A tryptophan on a strand near the target's C-terminus is the most distinctive residue of this binding site, which otherwise offers aliphatic side chains and stretches of backbone available for hydrogen bonding. The target is a gluconolactonase from Pseudomonadota, possibly a single domain of it, and the binder is a 71-residue miniprotein. Every structure and outcome described here is computed, and none is measured.

Target sequence: MADTRVGVIHPPERARTLAESYEGKRFGRPNDLVVDKRGTVYFTDSGASAAQLAQSNIDPASVAKPAVYRISPSGVLSRIAADIERPNGIQLSPDEKVLYVANTWGEHVLAYDIKPDGSLGPRRNFAKLAGFTKTETGYSSGADGLAVDAEGRLYVASTAGIQVFDKKGEALGIISLPKSPQNIAFAGADKKTLYAVGRGSAWRVATLTQGYVGRAK

Starting binder: MIIIKLGDGKILEIDDDDEDFKTKEEEAKLTSPKLKGLIKKSKATPYFNPKYVKKLKRFLNIPNGIYIDRR

Here is the predicted structure of the unmutated complex.
């Protein structure tokens, strides 16, 4: 297993590493990130898979377990959640008071209130995912990348398609694509195009709703 | 020219006059009428050229110039 890191790549004059280990342990499989309006980075480490560990000469004890991390604008790394089996997609509500984390090996997208000190409140089962079924490695929905629109609706890339939930976590339906997406984002000049990528394919879907414009994602 | 912007101001340009850039509309099915007020069309436009698929994937994964480097 190669070293992994979260870093700044652009602009080139600001290129640097932001995090590459936690308490002396290398990250297993950093997966997704979101940057808030103040420059705080939230990212997930899905953890090393059994296949990764079997294919490497790395002591499993030297690898950090699955977790959610926060990097403050001043560069301080904190582990803010360690109770998720396979943390994957991560996203913020438009007001940035709620952190969403997709648990690929669970039935829900999870939500946490973000406290003023940057720590998380109690975990909630925010949205129940369709398509949580048995796979070769256990149960999964394929839940992956997350996006939000201006009204706070949550969009979830998954094996079943793009699952859409209102701000209370109630299902609004699924945008079923010919191939299942792994990541999604609203983009374009007016943020009325939902882009989806994964499994060698990319798609764009015109929307009436506008993606949240206050962040990159 | 198709111009794709993220909220951090970064732009990806795709030359839609390129012969390798071919798309056709394919059906994106909506499983609930509640989506009709959110989704303008029940169609999706694929990118057939692997070059543009890779560029878009990378572009969407680097918000604010910050990314996960897996080596």
């Amino acid at each position: 297993m190669a070293d992994t890191r979260v870093g700044v790549i652009h602009p080139p004059e600001r290129a640097r590493t932001l995090a590459e280990s936690y308490e002396g342990k290398r990250f297993g499989r950093p997966n997704d990130l979101v940057v808030d309006k103040r420059g705080t980075v939230y990212f997930t480490d899905s953890g090393a898979s059994a296949a990764q560990l079997a294919q490497s000469n790395i002591d499993p004890a030297s690898v950090a377990k699955p977790a959610v991390y926060r990097i403050s604008p001043s560069g301080v790394l904190s582990r803010i959640a360690a109770d998720i089996e396979r943390p994957n997609g991560i996203q913020l509500s438009p007001d940035e008071k709620v952190l969403y984390v997709a648990n690929t090996w669970g039935e829900h997208v999870l939500a946490y209130d973000i406290k003023p000190d940057g720590s998380l409140g109690p975990r909630r089962n925010f949205a129940k995912l369709a398509g949580f079924t048995k796979t070769e490695t256990g149960y999964s929905s394929g839940a992956d990348g997350l996006a939000v629109d201006a009204e706070g609706r949550l969009y979830v890339a998954s094996t079943a398609g793009i699952q859409v939930f209102d701000k209370k976590g109630e299902a609004l339906g699924i945008i079923s694509l010919p191939k299942s997406p792994q990541n999604i984002a609203f983009a374009g000049a007016d943020k009325k195009t939902l882009y989806a990528v994964g499994r060698g394919s990319a798609w764009r879907v015109a929307t009436l709703t506008q993606g949240y414009v206050g962040r990159a994602k | 020219m198709i111009i794709i912007k993220l909220g951090d101001g970064k732009i990806l340009e795709i030359d839609d006059d390129d012969e390798d850039f071919k798309t056709k509309e394919e059906e994106a099915k909506l499983t609930s009428p509640k989506l009709k007020g959110l989704i303008k069309k029940s169609k999706a436009t694929p990118y057939f050229n692997p070059k543009y698929v890779k560029k878009l994937k990378r572009f969407l994964n680097i918000p604010n110039g910050i990314y996960i480097d897996r080596r």

The starting binder runs along target residues 172–176, the strand bearing target Trp203, and the target's N-terminal segment. Each variant makes changes to the parent sequence, meaning the best binder so far, and is compared with it.

## Variant 1

With aspartate in place of Gly37, proline in place of Lys40 and lysine in place of Arg70, predicted affinity falls. Proline has no amide hydrogen, and position 40 loses its backbone hydrogen bond to target Ala206. Lys70 also lacks the arginine's bond to the backbone of target Pro30. Either loss may contribute.

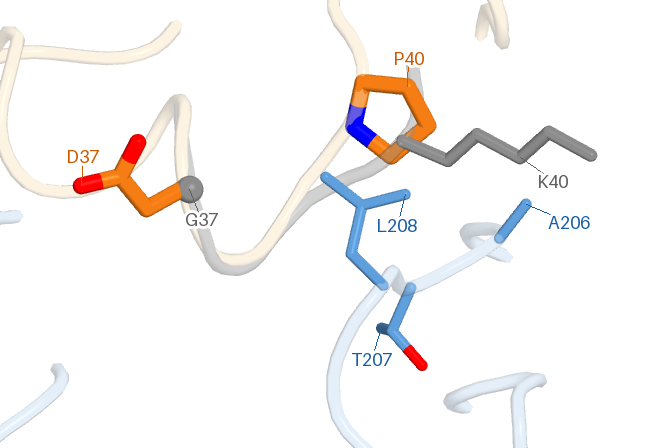
Proline in place of Lys40 and aspartate in place of Gly37, with old side chains gray, new ones orange, and target Ala206, Thr207 and Leu208 blue. Here and below, any dashes link polar atoms that lie close in one sampled model; the text goes by what most predictions agree on, which may be fewer bonds.

## Variant 2

Serine in place of Thr31 and proline in place of Lys40 are together predicted to be very harmful. The original residues bond to the backbone of target Ile174 and Ala206, respectively. The variant cannot be placed reliably on the target, so suspicion of the proline rests on its chemistry.

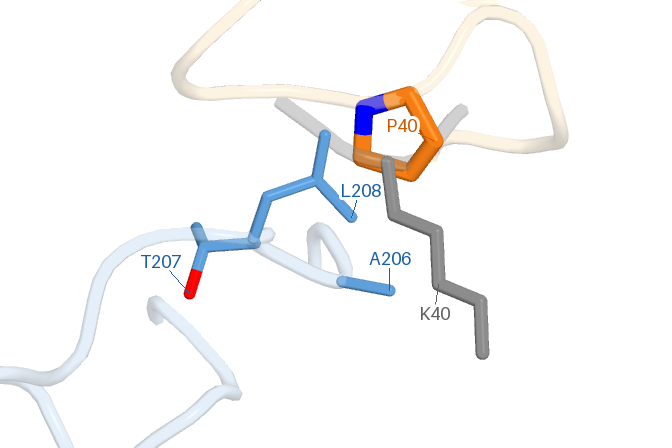
Proline in place of Lys40, with target Ala206, Thr207 and Leu208.

## Variant 3

Leucine in place of Ala28 and asparagine in place of Pro63 make predicted binding stronger, and both are kept. The alanine only grazed the target, whereas Leu28 rests against target Ile175, Leu177 and Val205, plausibly burying more hydrophobic surface. Asn63 extends the proline's contact with target Leu33 to Val34 and Val35, so either change could help.

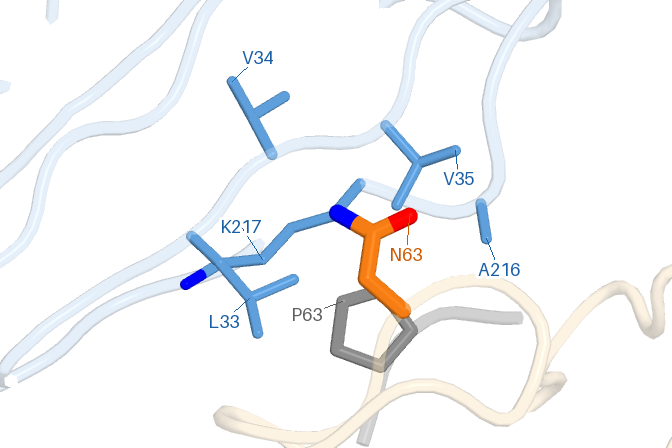
Asparagine in place of Pro63, with target Leu33, Val34 and Val35.

## Variant 4

Valine in place of Leu30 and tryptophan in place of Ile68 give what is expected to be a much weaker binder. The shorter valine no longer reaches target Ile175. Trp68 gains target Thr4 but leaves Asp32 and Leu33, suggesting that its ring fits poorly where isoleucine sat.

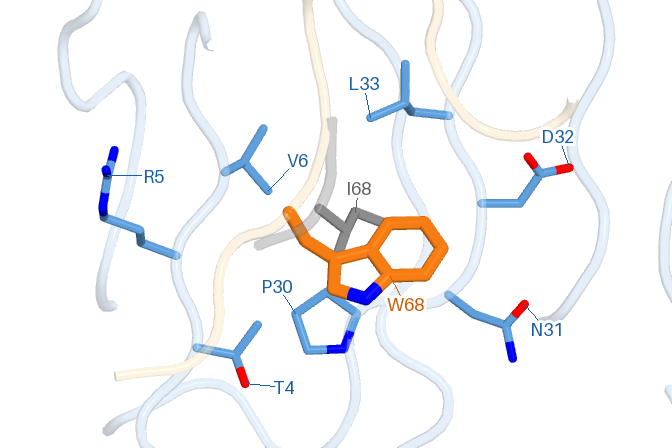
Tryptophan in place of Ile68, with target Thr4 and Pro30 through Leu33.

## Variant 5

With aspartate in place of Lys5 and glutamate in place of Asp16, predicted affinity rises, and both enter the parent sequence. The contacts offer little explanation. Asp5 merely brushes target Ala216, Glu16 preserves a salt bridge to target Arg204, and binder Lys10 newly meets target His10.

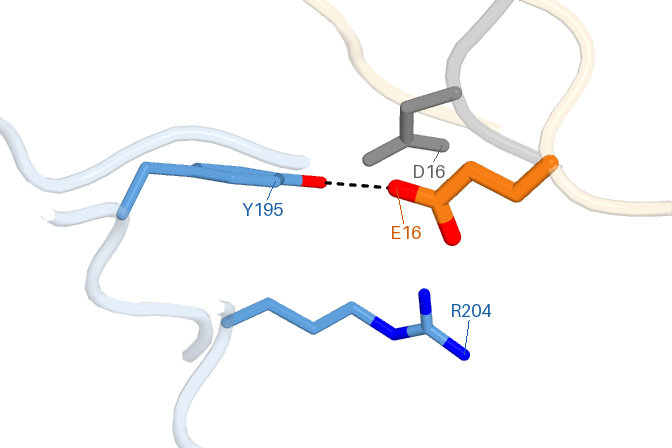
Glutamate in place of Asp16, with target Tyr195 and Arg204.

## Variant 6

Methionine in place of Leu30, isoleucine in place of Leu38 and alanine in place of Gly65 are predicted to be strongly deleterious. Met30 loses target Ile175, and Ala65 loses glycine's backbone bond to target His10. Ile38 retains the leucine's contacts and adds target Tyr155, making it a less likely cause.

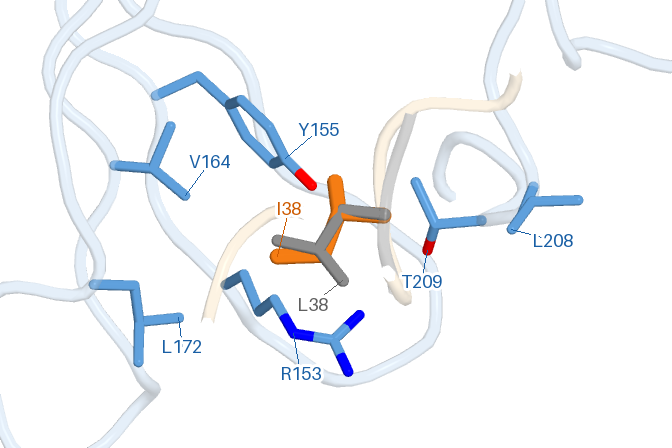
Isoleucine in place of Leu38, with target Arg153, Tyr155 and Thr209.

## Variant 7

Leucine in place of Lys10, serine in place of Thr31 and isoleucine in place of Leu56 are predicted to be beneficial, and all carry forward. Ser31 keeps both hydrogen bonds to target Ile174, which points to proline as the problem in variant 2. Leu10 still meets target His10, while Ile56 keeps target Val197 but loses Tyr195. The gain may be indirect, since binder Leu6 now lies against target Ala187 and Ala216.

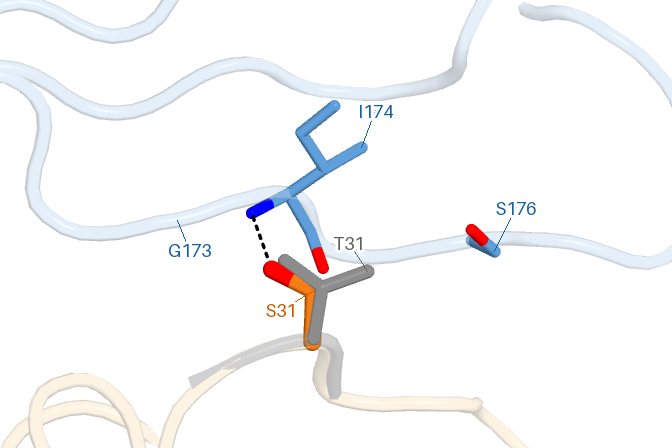
Serine in place of Thr31, with target Gly173, Ile174 and Ser176.

## Variant 8

With phenylalanine in place of Leu35, glutamate in place of Leu38 and glutamine in place of Arg71, predicted binding is far weaker. No dependable model of the complex emerges. In the parent sequence, Leu35 nestles against target Val164 and Leu172, and Leu38 against target Arg153 and Thr209. Added bulk or charge may disrupt that packing.

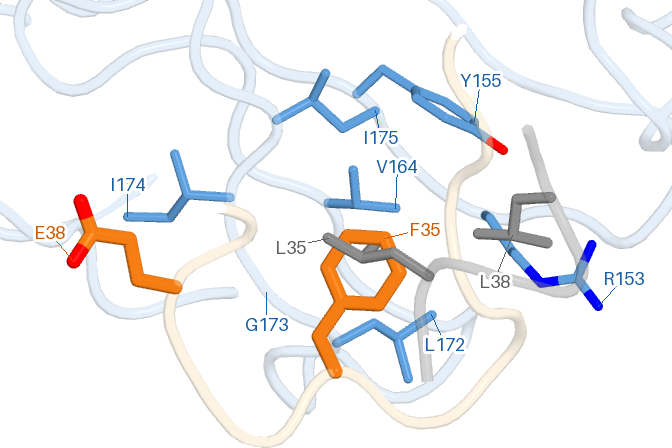
Glutamate in place of Leu38 and phenylalanine in place of Leu35, overlaid on the parent's pose, with target Arg153, Val164 and Leu172.

## Variant 9

Given valine in place of Glu26 and proline in place of Lys40, predicted affinity falls steeply. Valine touches target Trp203 but cannot reproduce glutamate's hydrogen bond to it. Proline again removes the backbone bond to target Ala206. Its presence in three unfavorable variants implicates it, although it is never tested alone.

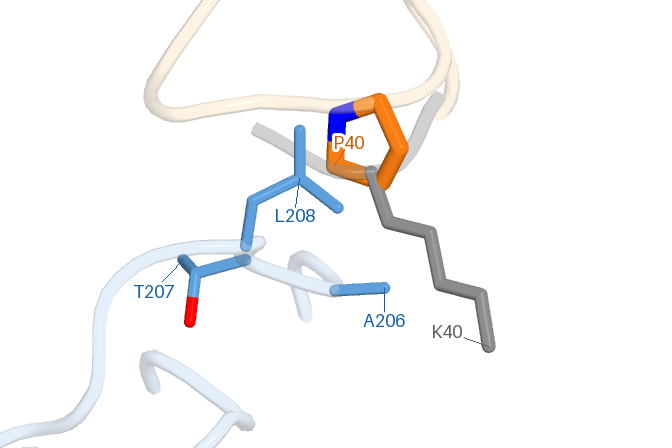
Proline in place of Lys40, beside target Ala206 through Leu208.

## Variant 10

The variant with phenylalanine in place of Leu30 and threonine in place of Pro46 is expected to be a stronger binder and becomes the parent sequence. Phe30 maintains contact with target Ile175, as valine and methionine did not. Where proline hardly reached target Trp203, Thr46 both touches it and forms a hydrogen bond, a plausible source of the gain.

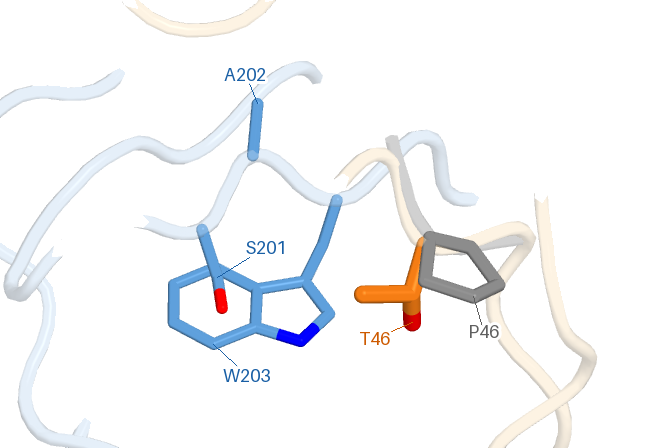
Threonine in place of Pro46, with target Ser201, Ala202 and Trp203.

## Variant 11

Tyrosine in place of Phe30 and phenylalanine in place of Asn61 are predicted to be highly deleterious. Tyr30 still meets target Ile175. Phe61 exchanges a hydrogen bond to target Asn183 for broad packing that includes target Tyr195 and Val197. Binder Asp5 and Leu6 meanwhile lose hydrogen bonds to the target, so the ring may displace their loop.

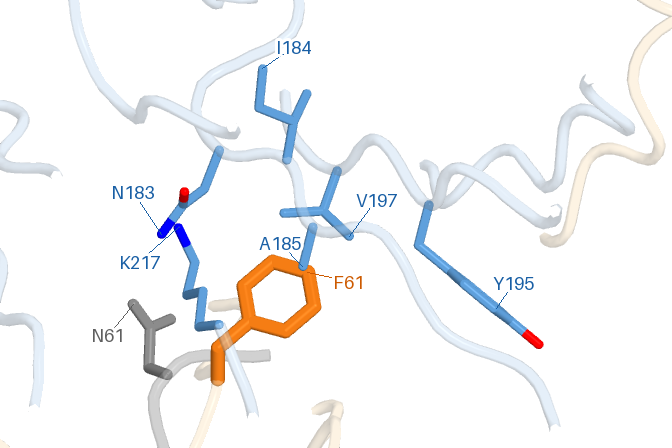
Phenylalanine in place of Asn61, with target Asn183, Tyr195 and Val197.

## Variant 12

Methionine in place of Glu27 and lysine in place of Tyr47 leave predicted binding much weaker. Position 27 has little contact in either form. Tyr47, however, pairs with the backbone of target Ala202 and bonds to target Arg204, and lysine does neither, which probably accounts for the decline.

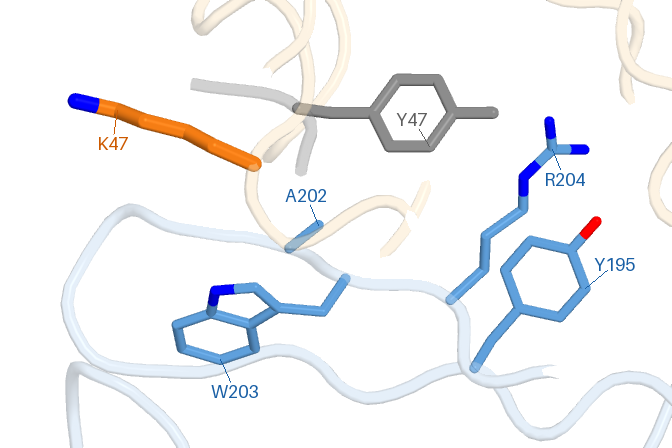
Lysine in place of Tyr47, with target Ala202, Trp203 and Arg204.

## Variant 13

With glutamine in place of Leu28 and glutamate in place of Asp69, predicted affinity falls sharply. Glu69 preserves the backbone bond and salt bridge to target Arg5. Gln28 gains a hydrogen bond to target Ser176 but loses target Leu177 and Val205, suggesting that a polar group is a poor exchange for hydrophobic packing here.

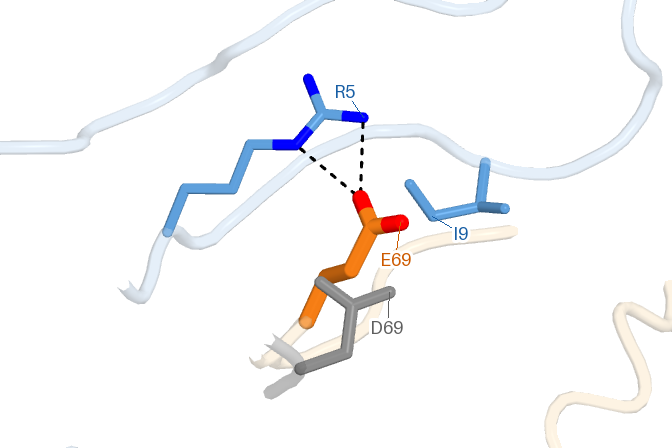
Glutamate in place of Asp69, with target Arg5 and Ile9.

## Variant 14

Phenylalanine in place of Asp5, combined with alanine in place of Ile66, is predicted to be very harmful. Phe5 loses the backbone bond that Asp5 makes to target Gly188 in the current parent sequence. Alanine appears too short to replace isoleucine against target Leu18 and Leu33.

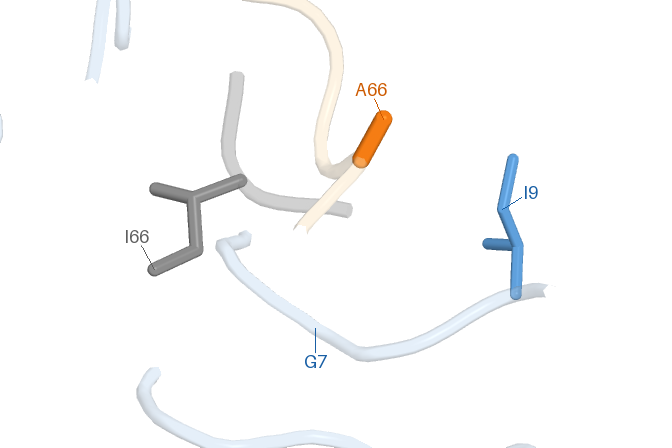
Alanine in place of Ile66, with the old binder overlaid on the new pose, beside target Gly7 and Ile9.

## Variant 15

Carrying asparagine in place of Phe30 and valine in place of Arg70, this variant is expected to be a far weaker binder. Val70 retains contact with target Ala2. The small, polar Asn30 loses target Ile175, and neighboring binder Ser31 loses both bonds to target Ile174, so packing at position 30 may hold this segment in place.

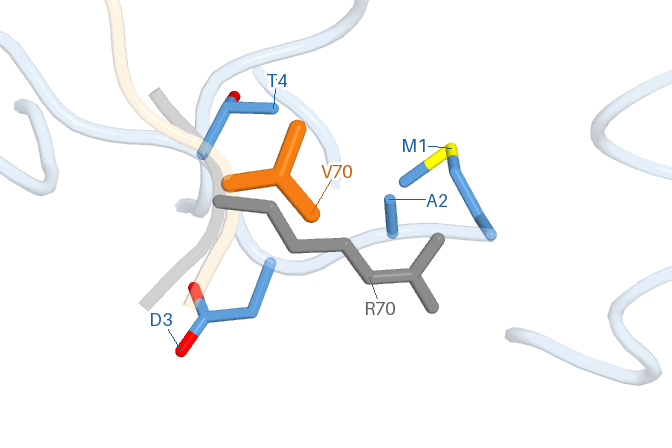
Valine in place of Arg70, with target Met1 through Thr4.

## Variant 16

Lysine in place of Leu6 and phenylalanine in place of Ile39 are predicted to be roughly neutral and are not retained. Lys6 loses target Ala187 but still bonds to target Lys191 through its backbone. Phe39 keeps target Ile175 and Val205 and adds Leu194 and Thr207. The effects may be small or may cancel.

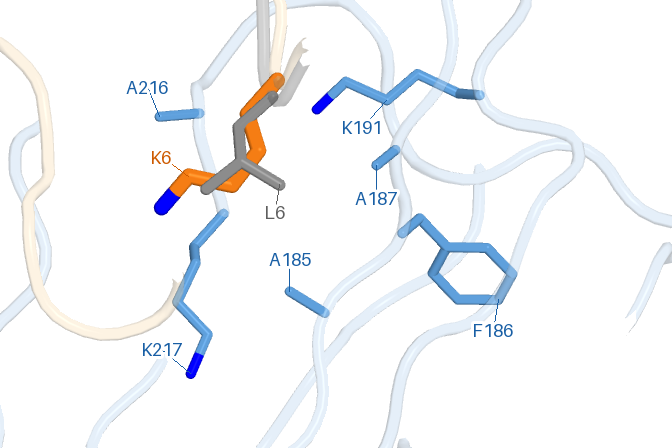
Lysine in place of Leu6, with target Ala187, Lys191 and Ala216.

## Variant 17

With tyrosine in place of Ile4, isoleucine in place of Leu35 and lysine in place of Ile56, predicted binding is much weaker. Position 4 shifts from target Tyr195 to Ala187, Ile35 loses target Ile174, and Lys56 leaves target Ala202 without finding another steady partner. Any of these packing losses could matter.

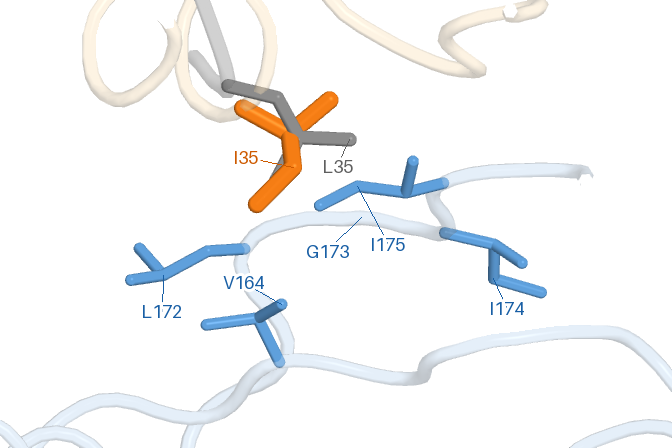
Isoleucine in place of Leu35, with target Val164 and Leu172 through Ile175.

## Variant 18

Arginine in place of Lys29 and threonine in place of Ile39 are predicted to be essentially harmless, but bring no gain and are not kept. Position 29 bonds to target Ser176 through its backbone, which arginine does too. Thr39 keeps target Val205 and loses Ile175, apparently at little cost.

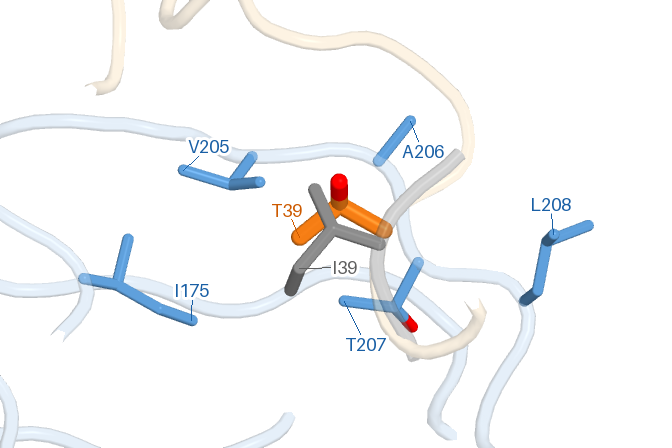
Threonine in place of Ile39, with target Ile175 and Val205.

## The final design

The best design is variant 10, which is expected to be a much stronger binder than the start. It accumulates the changes of variants 3, 5, 7 and 10, giving the binder Asp5, Leu10, Glu16, Leu28, Phe30, Ser31, Thr46, Ile56 and Asn63.

Final binder: MIIIDLGDGLILEIDEDDEDFKTKEEELKFSSPKLKGLIKKSKATTYFNPKYVKKIKRFLNINNGIYIDRR

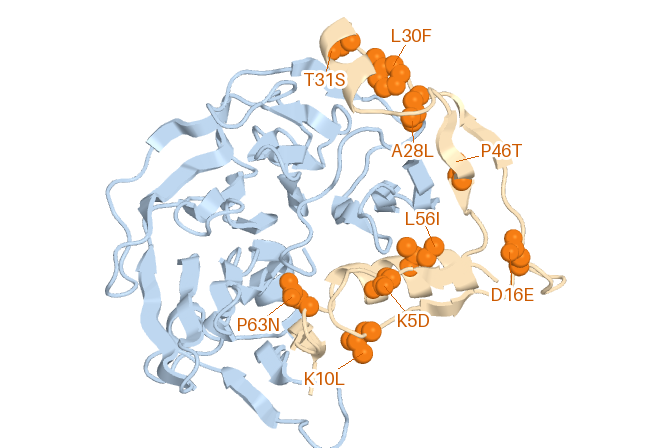
The final complex, with the target pale blue, the binder pale orange, and side chains that differ from the start as orange spheres.

## What the target favors

Because changes always come in groups, preferences at single positions are inferences. The predictions favor a binder that pairs its backbone with the target's: Ser31 with target Ile174, Lys40 with target Ala206, Tyr47 with target Ala202, and Gly65, Tyr67 and Asp69 with the target's N-terminal segment.

They also favor hydrophobic side chains of matching shape. Around target Ile175, this means leucine at binder positions 28 and 35 and phenylalanine or leucine at 30. Near target Leu33, it means isoleucine at 66 and 68. Polar residues are favored where they have a specific partner, as binder Glu26 and Thr46 do in target Trp203, and binder Asn61 does in target Asn183. Binder positions 6, 29 and 39 appear more tolerant.

The predictions argue against proline at binder position 40, a polar residue at 28, valine, methionine or asparagine at 30, lysine at 47, alanine at 66, and large aromatic rings at 61 or 68.